# Designing a minibinder against a phage glutaredoxin

A tryptophan, with its broad aromatic ring, sits on a helix of our target, a glutaredoxin from Caudoviricetes. Around it lie small hydrophobic side chains, polar groups and several lysines and arginines. What should a binder offer such a surface?

Target sequence: MDSIMSQPYKIIVYSKPACVQCNAVKKWLDERQIAYETFDVTTDDGAEGFAKITGWGYQQVPVTVVRDTESNELVEHFGGNAVTKLLGYFPKDQFPRIKK

Starting design, a 93-residue minibinder: SEKEEKLKLFLEALKIAIKEKAISIEELEKLSEDEFKQKLFDRSSKVAEKYLDAGKISEDEYEAYTDALAEKIDDFSAEKLLKILREAEKEVQ

Predicted starting complex, target first:
Amino acid sequence: MDSIMSQPYKIIVYSKPACVQCNAVKKWLDERQIAYETFDVTTDDGAEGFAKITGWGYQQVPVTVVRDTESNELVEHFGGNAVTKLLGYFPKDQFPRIKK
Amino acid sequence: SEKEEKLKLFLEALKIAIKEKAISIEELEKLSEDEFKQKLFDRSSKVAEKYLDAGKISEDEYEAYTDALAEKIDDFSAEKLLKILREAEKEVQ
């Protein structure tokens, strides 16, 4: 189902519980059936990943990471309101919002 | 300005949610600030989604509304949000 042919980029969302903007990013991805991984930075596993993003200078979640699906190379990372950036990777005509 | 436009979109989205009876101030007052903010976002964005599905707003409008909701709900305190909700409720009557 999650074939490499259907999604050119892998998305990772670093998040925490009760995070409104984290939920907004996830909602946008869910509505378009875009697969993503999420890491809760308040857990032991998530804290290791959070140390990586603090090395990039982020102090808060959400932080969205874009990797090339085939090469797994890092393409971009950004914080906060990710929708405008994500539209550049997942254009509406190729990844339309799915009703239901 | 962009600040003014985003605040306007935020207030419009809240008024639509109140008009659709998706918001209960009584229910929200009982929640922790984090739970209050998350539930307010979930309920108001769901109404905007229903409007999109019904063809009442465009996809661009829906995305603008949900962006404004997420930002302003995150930025404002629960106390300020409650005040805004009560004022919006009066205006919707």
């Amino acid at each position: 189902m999650d074939s490499i042919m259907s999604q050119p980029y892998k998305i990772i969302v670093y998040s925490k519980p009760a995070c409104v903007q984290c939920n907004a990013v996830k909602k946008w991805l869910d509505e378009r059936q875009i697969a993503y991984e999420t890491f809760d930075v308040t857990t032991d596993d998530g804290a290791e990943g959070f140390a990586k993003i603090t090395g990039w200078g982020y102090q808060q979640v959400p932080v969205t990471v874009v990797r090339d699906t085939e090469s797994n190379e890092l393409v971009e990372h950004f914080g906060g309101n990710a929708v405008t950036k994500l539209l550049g990777y997942f254009p509406k005509d190729q990844f339309p919002r799915i009703k239901k | 300005s962009e600040k003014e436009e985003k605040l306007k979109l935020f207030l419009e989205a809240l008024k639509i949610a109140i008009k659709e009876k998706a918001i209960s101030i009584e229910e929200l007052e009982k929640l922790s600030e984090d739970e209050f903010k998350q539930k307010l976002f979930d309920r108001s964005s769901k109404v905007a989604e229903k409007y999109l599905d019904a063809g009442k707003i465009s996809e661009d409008e829906y995305e603008a509304y949900t962006d404004a909701l997420a930002e302003k709900i995150d930025d404002f305190s629960a106390e300020k949000l409650l005040k805004i909700l009560r004022e919006a409720e009066k205006e919707v009557q």

Every structure and outcome here is a computational prediction, and none has been confirmed by experiment. Each trial mutates the parent sequence, meaning the best design so far. Mutations are always in the binder, whose third and fourth helices face the target. Residues numbered 34 to 74 below are the binder's, and all others are the target's.

## Trial 1: Gln38Glu and Ala70Leu

Problem: Gln38, in helix 3, rests against the target's Asn23. Ala70, in helix 4, grazes Val20, Gln21 and Ala24. Do Gln38Glu and Ala70Leu improve predicted binding over the parent sequence?

Solution: No, predicted binding declines. Glu38 hydrogen-bonds to the backbone of Ala18, and Leu70 presses into alanine's neighbors and Asn81. However, binder residues 59, 67 and 73 lose contacts. Leucine may crowd the interface, though neither mutation is isolated.

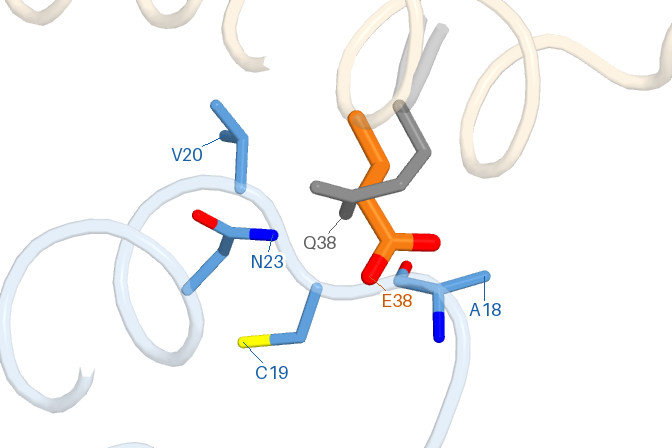
Gln38Glu near the target's Ala18, Val20 and Asn23, with the old side chain gray, the new one orange and target residues blue. These views use one predicted model apiece and draw its polar contacts as dashes; a bond that most other predictions lack is treated as absent in the text.

## Trial 2: Asp42Arg

Problem: Asp42, in helix 3, hydrogen-bonds to the target's Asn23. Does Asp42Arg compromise predicted binding?

Solution: No, it roughly matches the parent, which stays. Arg42 finds no steady partner, and Gln38 also leaves Asn23, so the aspartate's bond seems dispensable.

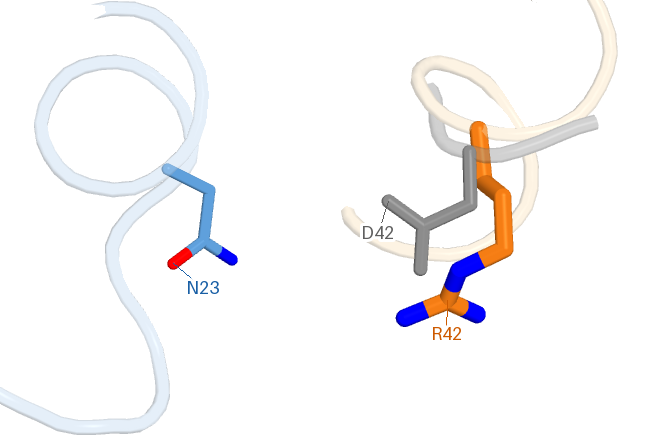
Asp42Arg beside the target's Asn23.

## Trial 3: Glu35Ala and Glu63Asp

Problem: Glu35, in helix 3, has no lasting target contact. Glu63, in helix 4, forms salt bridges with Arg32 and Lys92. Are Glu35Ala and Glu63Asp good or bad for predicted binding?

Solution: Good, and both are carried forward. Asp63 keeps the Arg32 bridge and meets Val83 in place of Lys92, while binder residues 70 and 74 gain contacts. The shorter acid may let helix 4 settle closer. Ala35 touches nothing steadily, but we cannot exclude a contribution from it.

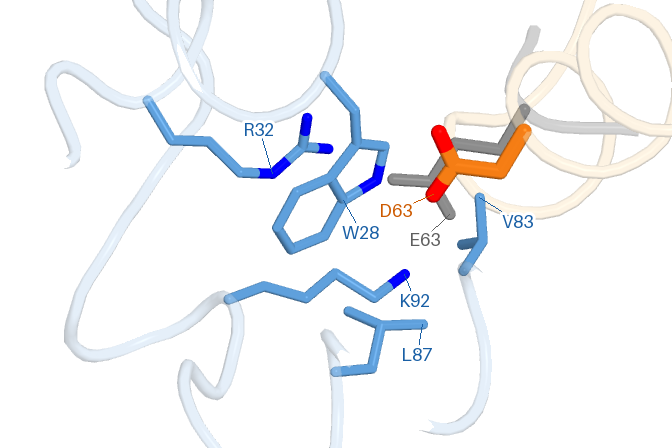
Glu63Asp among the target's Trp28, Arg32, Val83 and Lys92.

## Trial 4: Asp60Glu

Problem: Asp60, in helix 4, pairs with the target's Lys92. We want predicted binding at least as good as the parent's. Does Asp60Glu clear that bar?

Solution: Yes, it about matches the parent, which we keep. Glu60 only brushes Lys92, suggesting that this salt bridge contributes little.

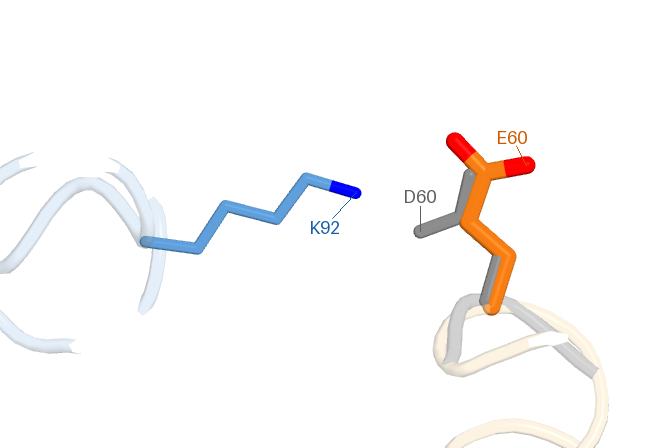
Asp60Glu beside the target's Lys92.

## Trial 5: Asp42Lys and Asp63Leu

Problem: In the current parent, Asp42 has no steady partner, while Asp63 bridges to the target's Arg32 and touches Val83. What is the verdict on Asp42Lys with Asp63Leu?

Solution: Unfavorable, with weaker predicted binding. Lys42 remains unengaged, and Leu63 merely skims Trp28, Arg32, Val83 and Leu87. Since position 42 tolerated a positive charge earlier, the lost salt bridge is the likelier cause.

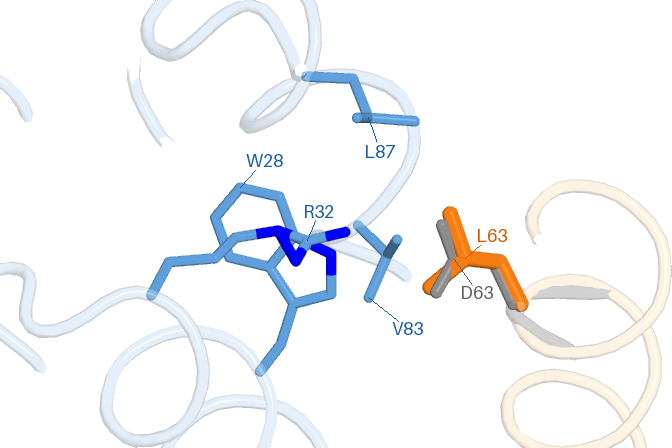
Asp63Leu among the target's Trp28, Arg32, Val83 and Leu87.

## Trial 6: Thr66Phe and Asp67Met

Problem: In helix 4, Thr66 hardly reaches the target's Asn81, while Asp67 hydrogen-bonds to it. Do Thr66Phe and Asp67Met improve on the parent?

Solution: Yes, predicted binding improves, and both join the parent sequence. Phe66 nestles against Ala24, Lys27, Trp28 and Val83. Met67 lies along Asn81, Val83 and Thr84, with a backbone hydrogen bond to Asn81. Burying this largely nonpolar patch probably outweighs a few contacts lost nearby, although we cannot divide the credit between the mutations.

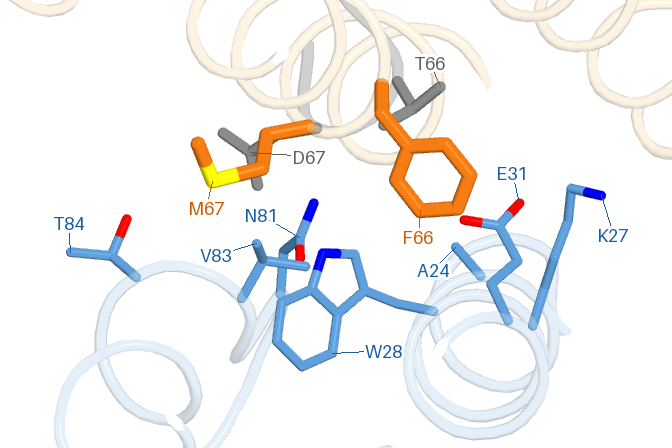
Thr66Phe and Asp67Met with the target's Ala24, Lys27, Trp28, Asn81, Val83 and Thr84.

## Trial 7: Glu49Lys and Glu59Asn

Problem: Glu49, in helix 3, bridges to the target's Arg97 but lies near the like-charged Glu31. Glu59, in helix 4, bridges to Arg32 and touches Lys92. Do Glu49Lys and Glu59Asn compromise predicted binding?

Solution: Yes, severely, so the parent stands. Lys49 leans on Arg97 and Asn59 hydrogen-bonds to it. Asp63 also turns to Arg97, which Asp53 releases, and both Asp63 and Phe66 lose Trp28. Making the binder more positive beside a basic surface plausibly upsets the whole arrangement.

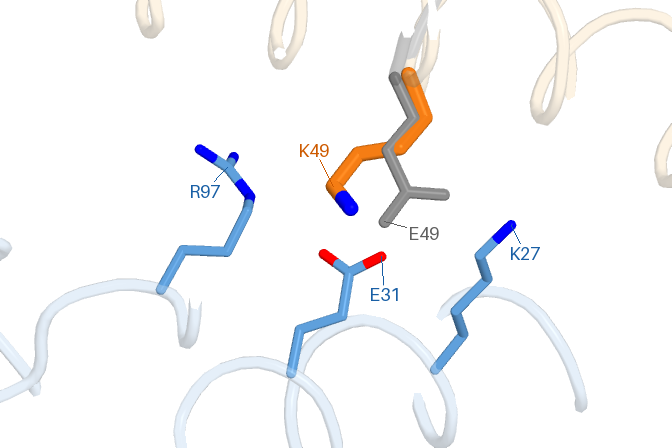
Glu49Lys near the target's Lys27, Glu31 and Arg97.

## Trial 8: Asp53Glu and Glu59Met

Problem: Asp53, in helix 3, pairs with the target's Arg97 and touches Lys99. Glu59 contacts Arg32 and Lys92. Good or bad for predicted binding: Asp53Glu with Glu59Met?

Solution: Bad. Glu53 keeps the Arg97 bridge but lets go of Lys99, and Met59 lies against Arg97. Losing the charge at 59 may be the cost, though the two mutations are not separated.

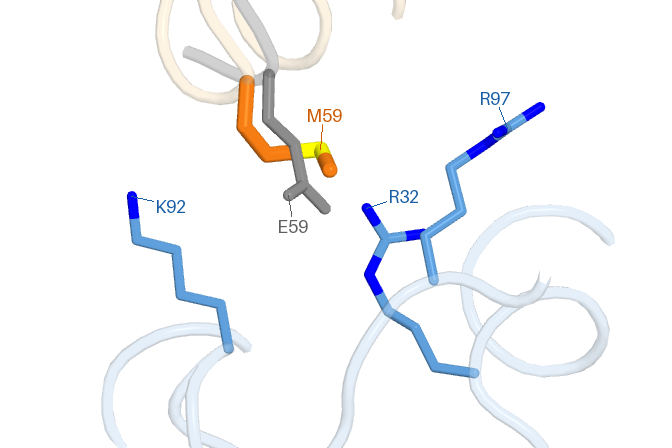
Glu59Met near the target's Arg32, Lys92 and Arg97.

## Trial 9: Asp63Phe and Met67Leu

Problem: Asp63 now hydrogen-bonds to the target's Trp28 and bridges to Arg32 and Lys92. Met67 covers Asn81, Val83 and Thr84. Is a variant with Asp63Phe and Met67Leu predicted to at least equal the parent?

Solution: No, it falls far short. Phe63 reaches Val83 and Leu87 but supplies none of the polar bonds, and Leu67 retains only Val83. Glu59 loses its partners too. Hydrophobic contact apparently cannot replace the acid's network, and branched leucine may fit less well than flexible methionine.

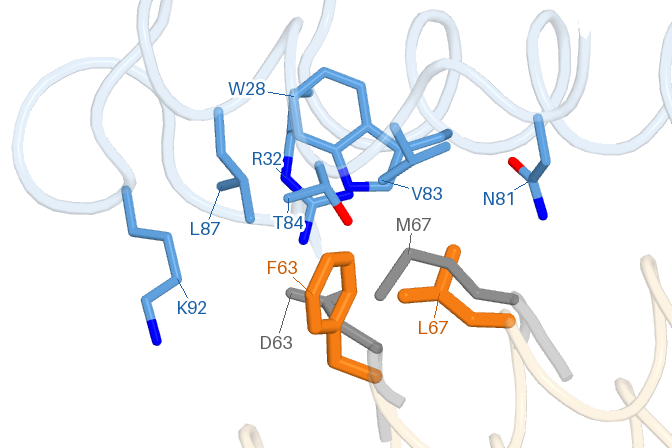
Asp63Phe and Met67Leu with the target's Trp28, Arg32, Asn81, Val83, Thr84 and Leu87.

## Trial 10: Asp60Asn

Problem: Asp60 still forms its salt bridge with the target's Lys92. What is the verdict on Asp60Asn?

Solution: Indifferent, with no real predicted change, so the parent stays. Asn60 hydrogen-bonds to Lys92 instead. As with glutamate, the result suggests that this position does not need a salt bridge.

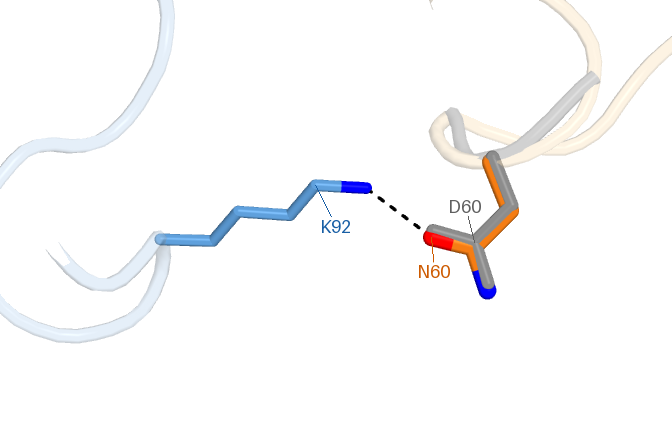
Asp60Asn beside the target's Lys92.

## Trial 11: Gln38Asn

Problem: Gln38 lies against the target's Asn23 and hydrogen-bonds to it. Does Gln38Asn improve predicted binding?

Solution: No, it declines. Asn38 keeps the hydrogen bond but loses the packing, and the distant Glu59 gives up Arg32. Glutamine's extra carbon may help its amide sit snugly against the target.

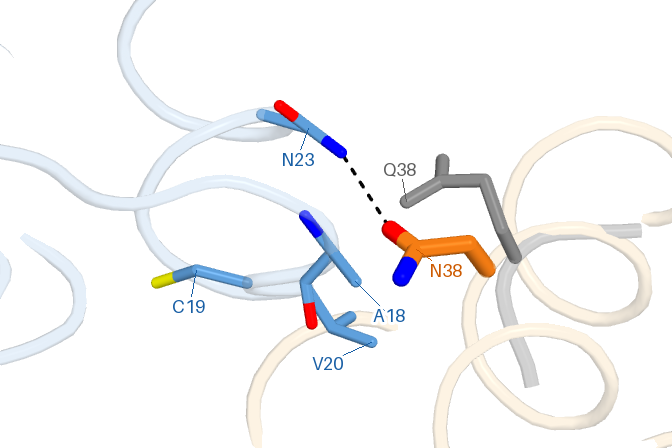
Gln38Asn near the target's Ala18, Val20 and Asn23.

## Trial 12: Glu59Ile and Ala70Asn

Problem: Glu59 engages the target's Arg32 and Lys92, while Ala70 lightly touches Val20, Gln21 and Ala24. Do Glu59Ile and Ala70Asn compromise predicted binding?

Solution: Yes, greatly. The prediction cannot place this binder reliably, so there are no contacts to interpret, and either mutation could be responsible.

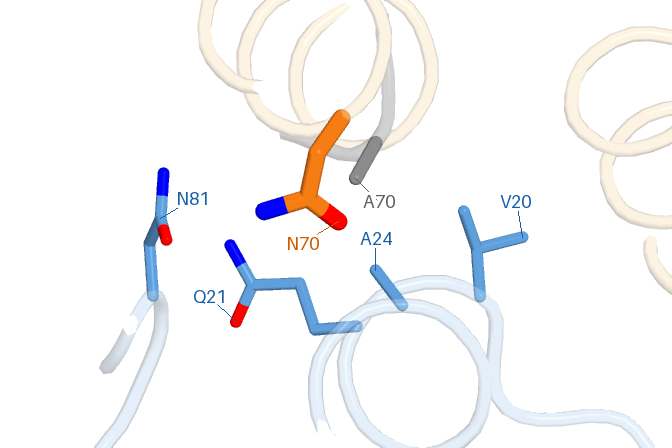
Ala70Asn near the target's Val20, Gln21, Ala24 and Asn81.

## Trial 13: Glu59Trp

Problem: Glu59, with its Arg32 bridge and Lys92 contact, now changes alone. Is Glu59Trp good or bad for predicted binding?

Solution: Bad. Trp59 lies against the target's Lys92 and Arg97 and makes a backbone hydrogen bond with Lys92. These basic neighbors seem to prefer an acid, which fits the declines in the variants carrying asparagine, methionine or isoleucine here.

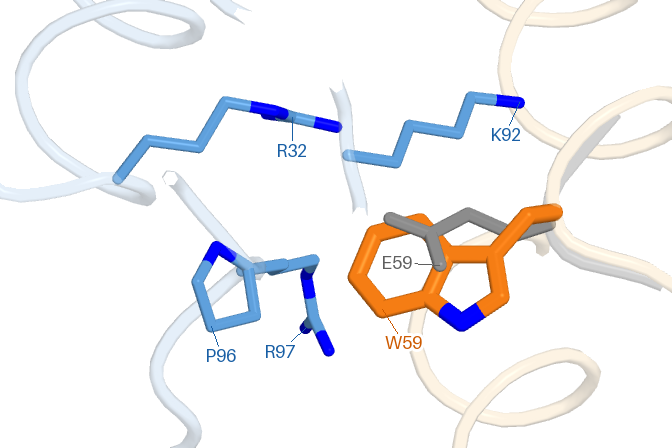
Glu59Trp among the target's Arg32, Lys92, Pro96 and Arg97.

## Trial 14: Phe66Met and Ala70Glu

Problem: Phe66 fills the space by the target's Ala24, Lys27, Trp28 and Val83, and Ala70 skims Val20, Gln21 and Ala24. With Phe66Met and Ala70Glu, does predicted binding hold up to the parent's?

Solution: No, it falls well below. Met66 touches only Lys27. Glu70 meets Gln21 and Ala24 and hydrogen-bonds to Asn81, but Asp63 loses Trp28 and Arg32, and Met67 loses Val83. A missing ring and a crowded position 70 could each loosen helix 4.

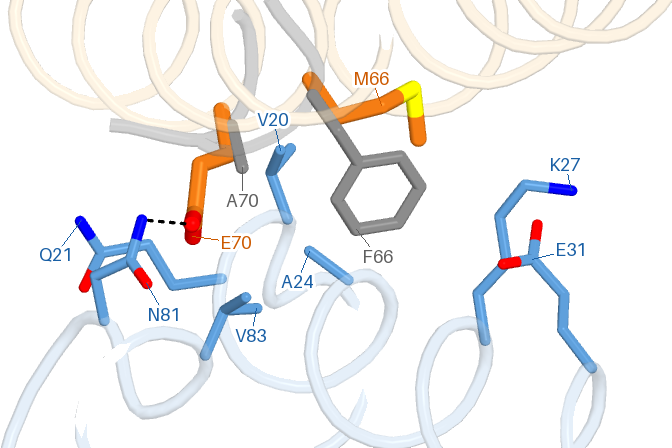
Phe66Met and Ala70Glu with the target's Gln21, Ala24, Lys27, Asn81 and Val83.

## Trial 15: Asp63Tyr

Problem: Asp63 links the target's Trp28, Arg32 and Lys92. What is the verdict on Asp63Tyr alone?

Solution: Strongly unfavorable for predicted binding. Tyr63 spreads over Trp28, Arg32, Val83 and Leu87 and hydrogen-bonds to Arg32. Yet the salt bridges at 63 vanish, and Phe66 parts from Trp28. A compact negative charge appears more valuable here than broad contact.

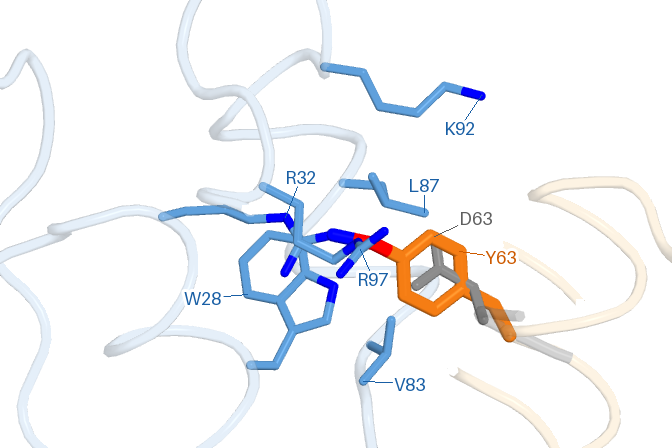
Asp63Tyr among the target's Trp28, Arg32, Val83, Leu87 and Lys92.

## Trial 16: Ala70Asn

Problem: Ala70 makes only glancing contact with the target's Val20, Gln21 and Ala24. Does Ala70Asn by itself improve predicted binding?

Solution: No, it drops sharply. Asn70 presses on Gln21 and Ala24 and hydrogen-bonds to Asn81, while Met67 loses its packing there and Glu59 leaves Arg32. Together with the leucine and glutamate variants, this suggests there is room only for a small side chain. Asparagine's weaker preference for helices may add to the cost.

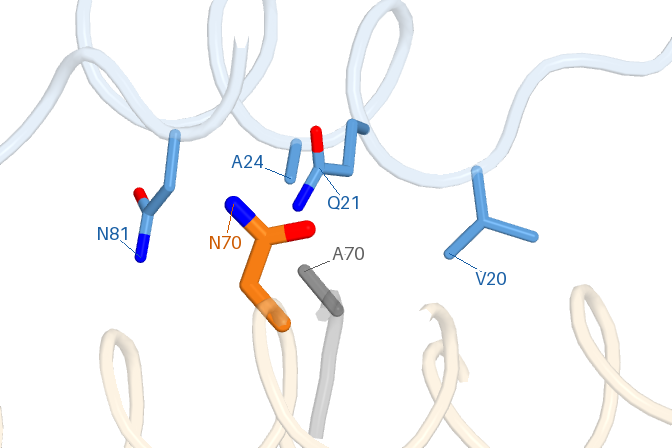
Ala70Asn with the target's Val20, Gln21, Ala24 and Asn81.

## Trial 17: Leu52Ala

Problem: Leu52, in helix 3, rests on the target's Arg97. Does Leu52Ala compromise predicted binding?

Solution: No, it is an improvement and enters the parent sequence. Ala52 just brushes Arg97 and Lys99. Glu59 trades Arg32 for a salt bridge with Arg97 and a backbone hydrogen bond with Lys92, Glu49 releases Arg97, and Tyr62 settles against Glu31. Removing bulk may free the arginine to take a better position.

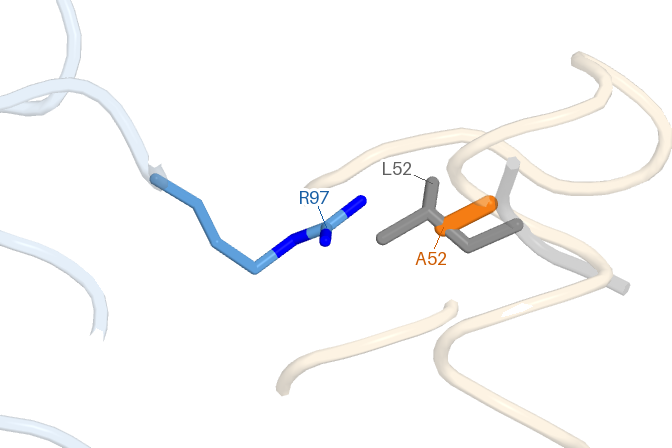
Leu52Ala beside the target's Arg97.

## Trial 18: Asp63Thr and Tyr65Lys

Problem: Asp63 still holds the target's Trp28, Arg32 and Lys92, while Tyr65, also in helix 4, has no steady target contact. Are Asp63Thr and Tyr65Lys good or bad for predicted binding?

Solution: Bad. Thr63 scarcely reaches Arg32, Val83 and Leu87, Lys65 finds no partner, and Phe66 and Met67 lose some packing. Small size without charge seems insufficient at 63, though Tyr65Lys may share the blame.

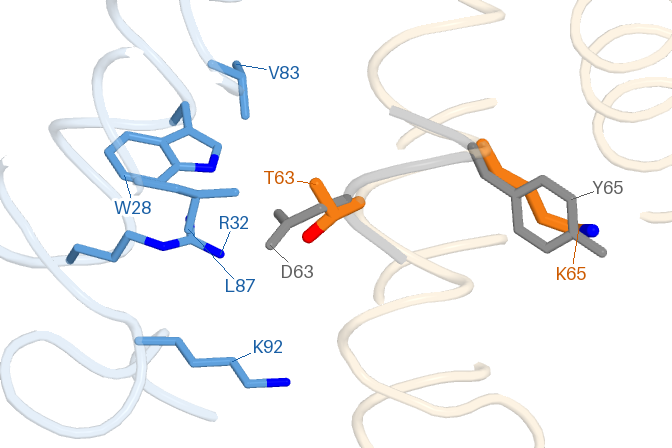
Asp63Thr and Tyr65Lys with the target's Trp28, Arg32, Val83, Leu87 and Lys92.

## Trial 19: Ala52Arg

Problem: Ala52 sits lightly beside the target's Arg97 and Lys99. We again want predicted binding no worse than the parent's. Does Ala52Arg deliver it?

Solution: No, it misses by a wide margin. Arg52 lies against the like-charged Arg97, and Asp53, Glu59 and Tyr62 each lose an interaction. Repulsion probably compounds the crowding suspected with leucine.

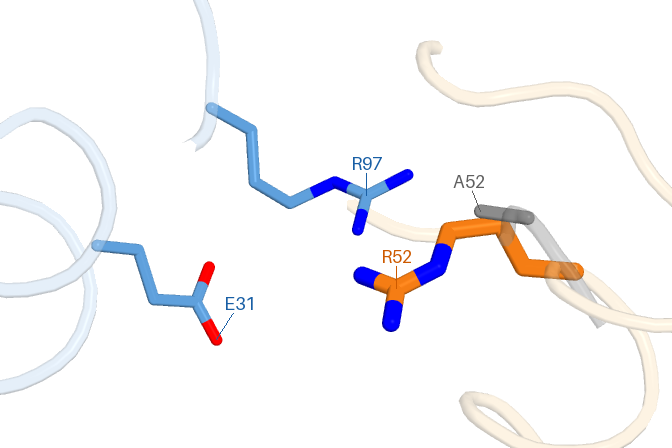
Ala52Arg near the target's Glu31 and Arg97.

## What this target wants from a binder

The best design comes from trial 17 and carries Glu35Ala, Leu52Ala, Glu63Asp, Thr66Phe and Asp67Met. It is predicted to bind far better than the starting design, with a confidently modelled interface.

Final design: SEKEEKLKLFLEALKIAIKEKAISIEELEKLSEDAFKQKLFDRSSKVAEKYADAGKISEDEYDAYFMALAEKIDDFSAEKLLKILREAEKEVQ

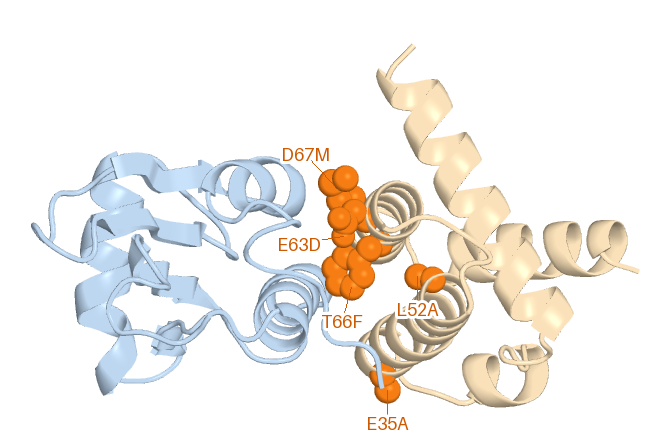
The final complex, with the target pale blue, the binder pale orange and side chains that differ from the start as orange spheres.

The predictions favor a hydrophobic center on helix 4, with the ring of Phe66 against the target's Trp28 and the flexible Met67 across Asn81, Val83 and Thr84. Beside it they favor acids: compact Asp63 for Trp28, Arg32 and Lys92, and Glu59 for Arg97. On helix 3, Gln38 suits Asn23, while Glu49 and Asp53 pair with Lys27 and Arg97, although neither acid is tested alone. The binder's Phe41 and Ile73 cover Val20, and Tyr62 bonds to Glu31, but these positions are never varied.

The predictions also favor alanine at 52 and 70, and they tolerate the changes tried singly at 42 and 60. They argue against removing the charge at 59 or 63, placing a positive side chain beside Arg97, and enlarging position 70, even when the larger residue makes more contacts.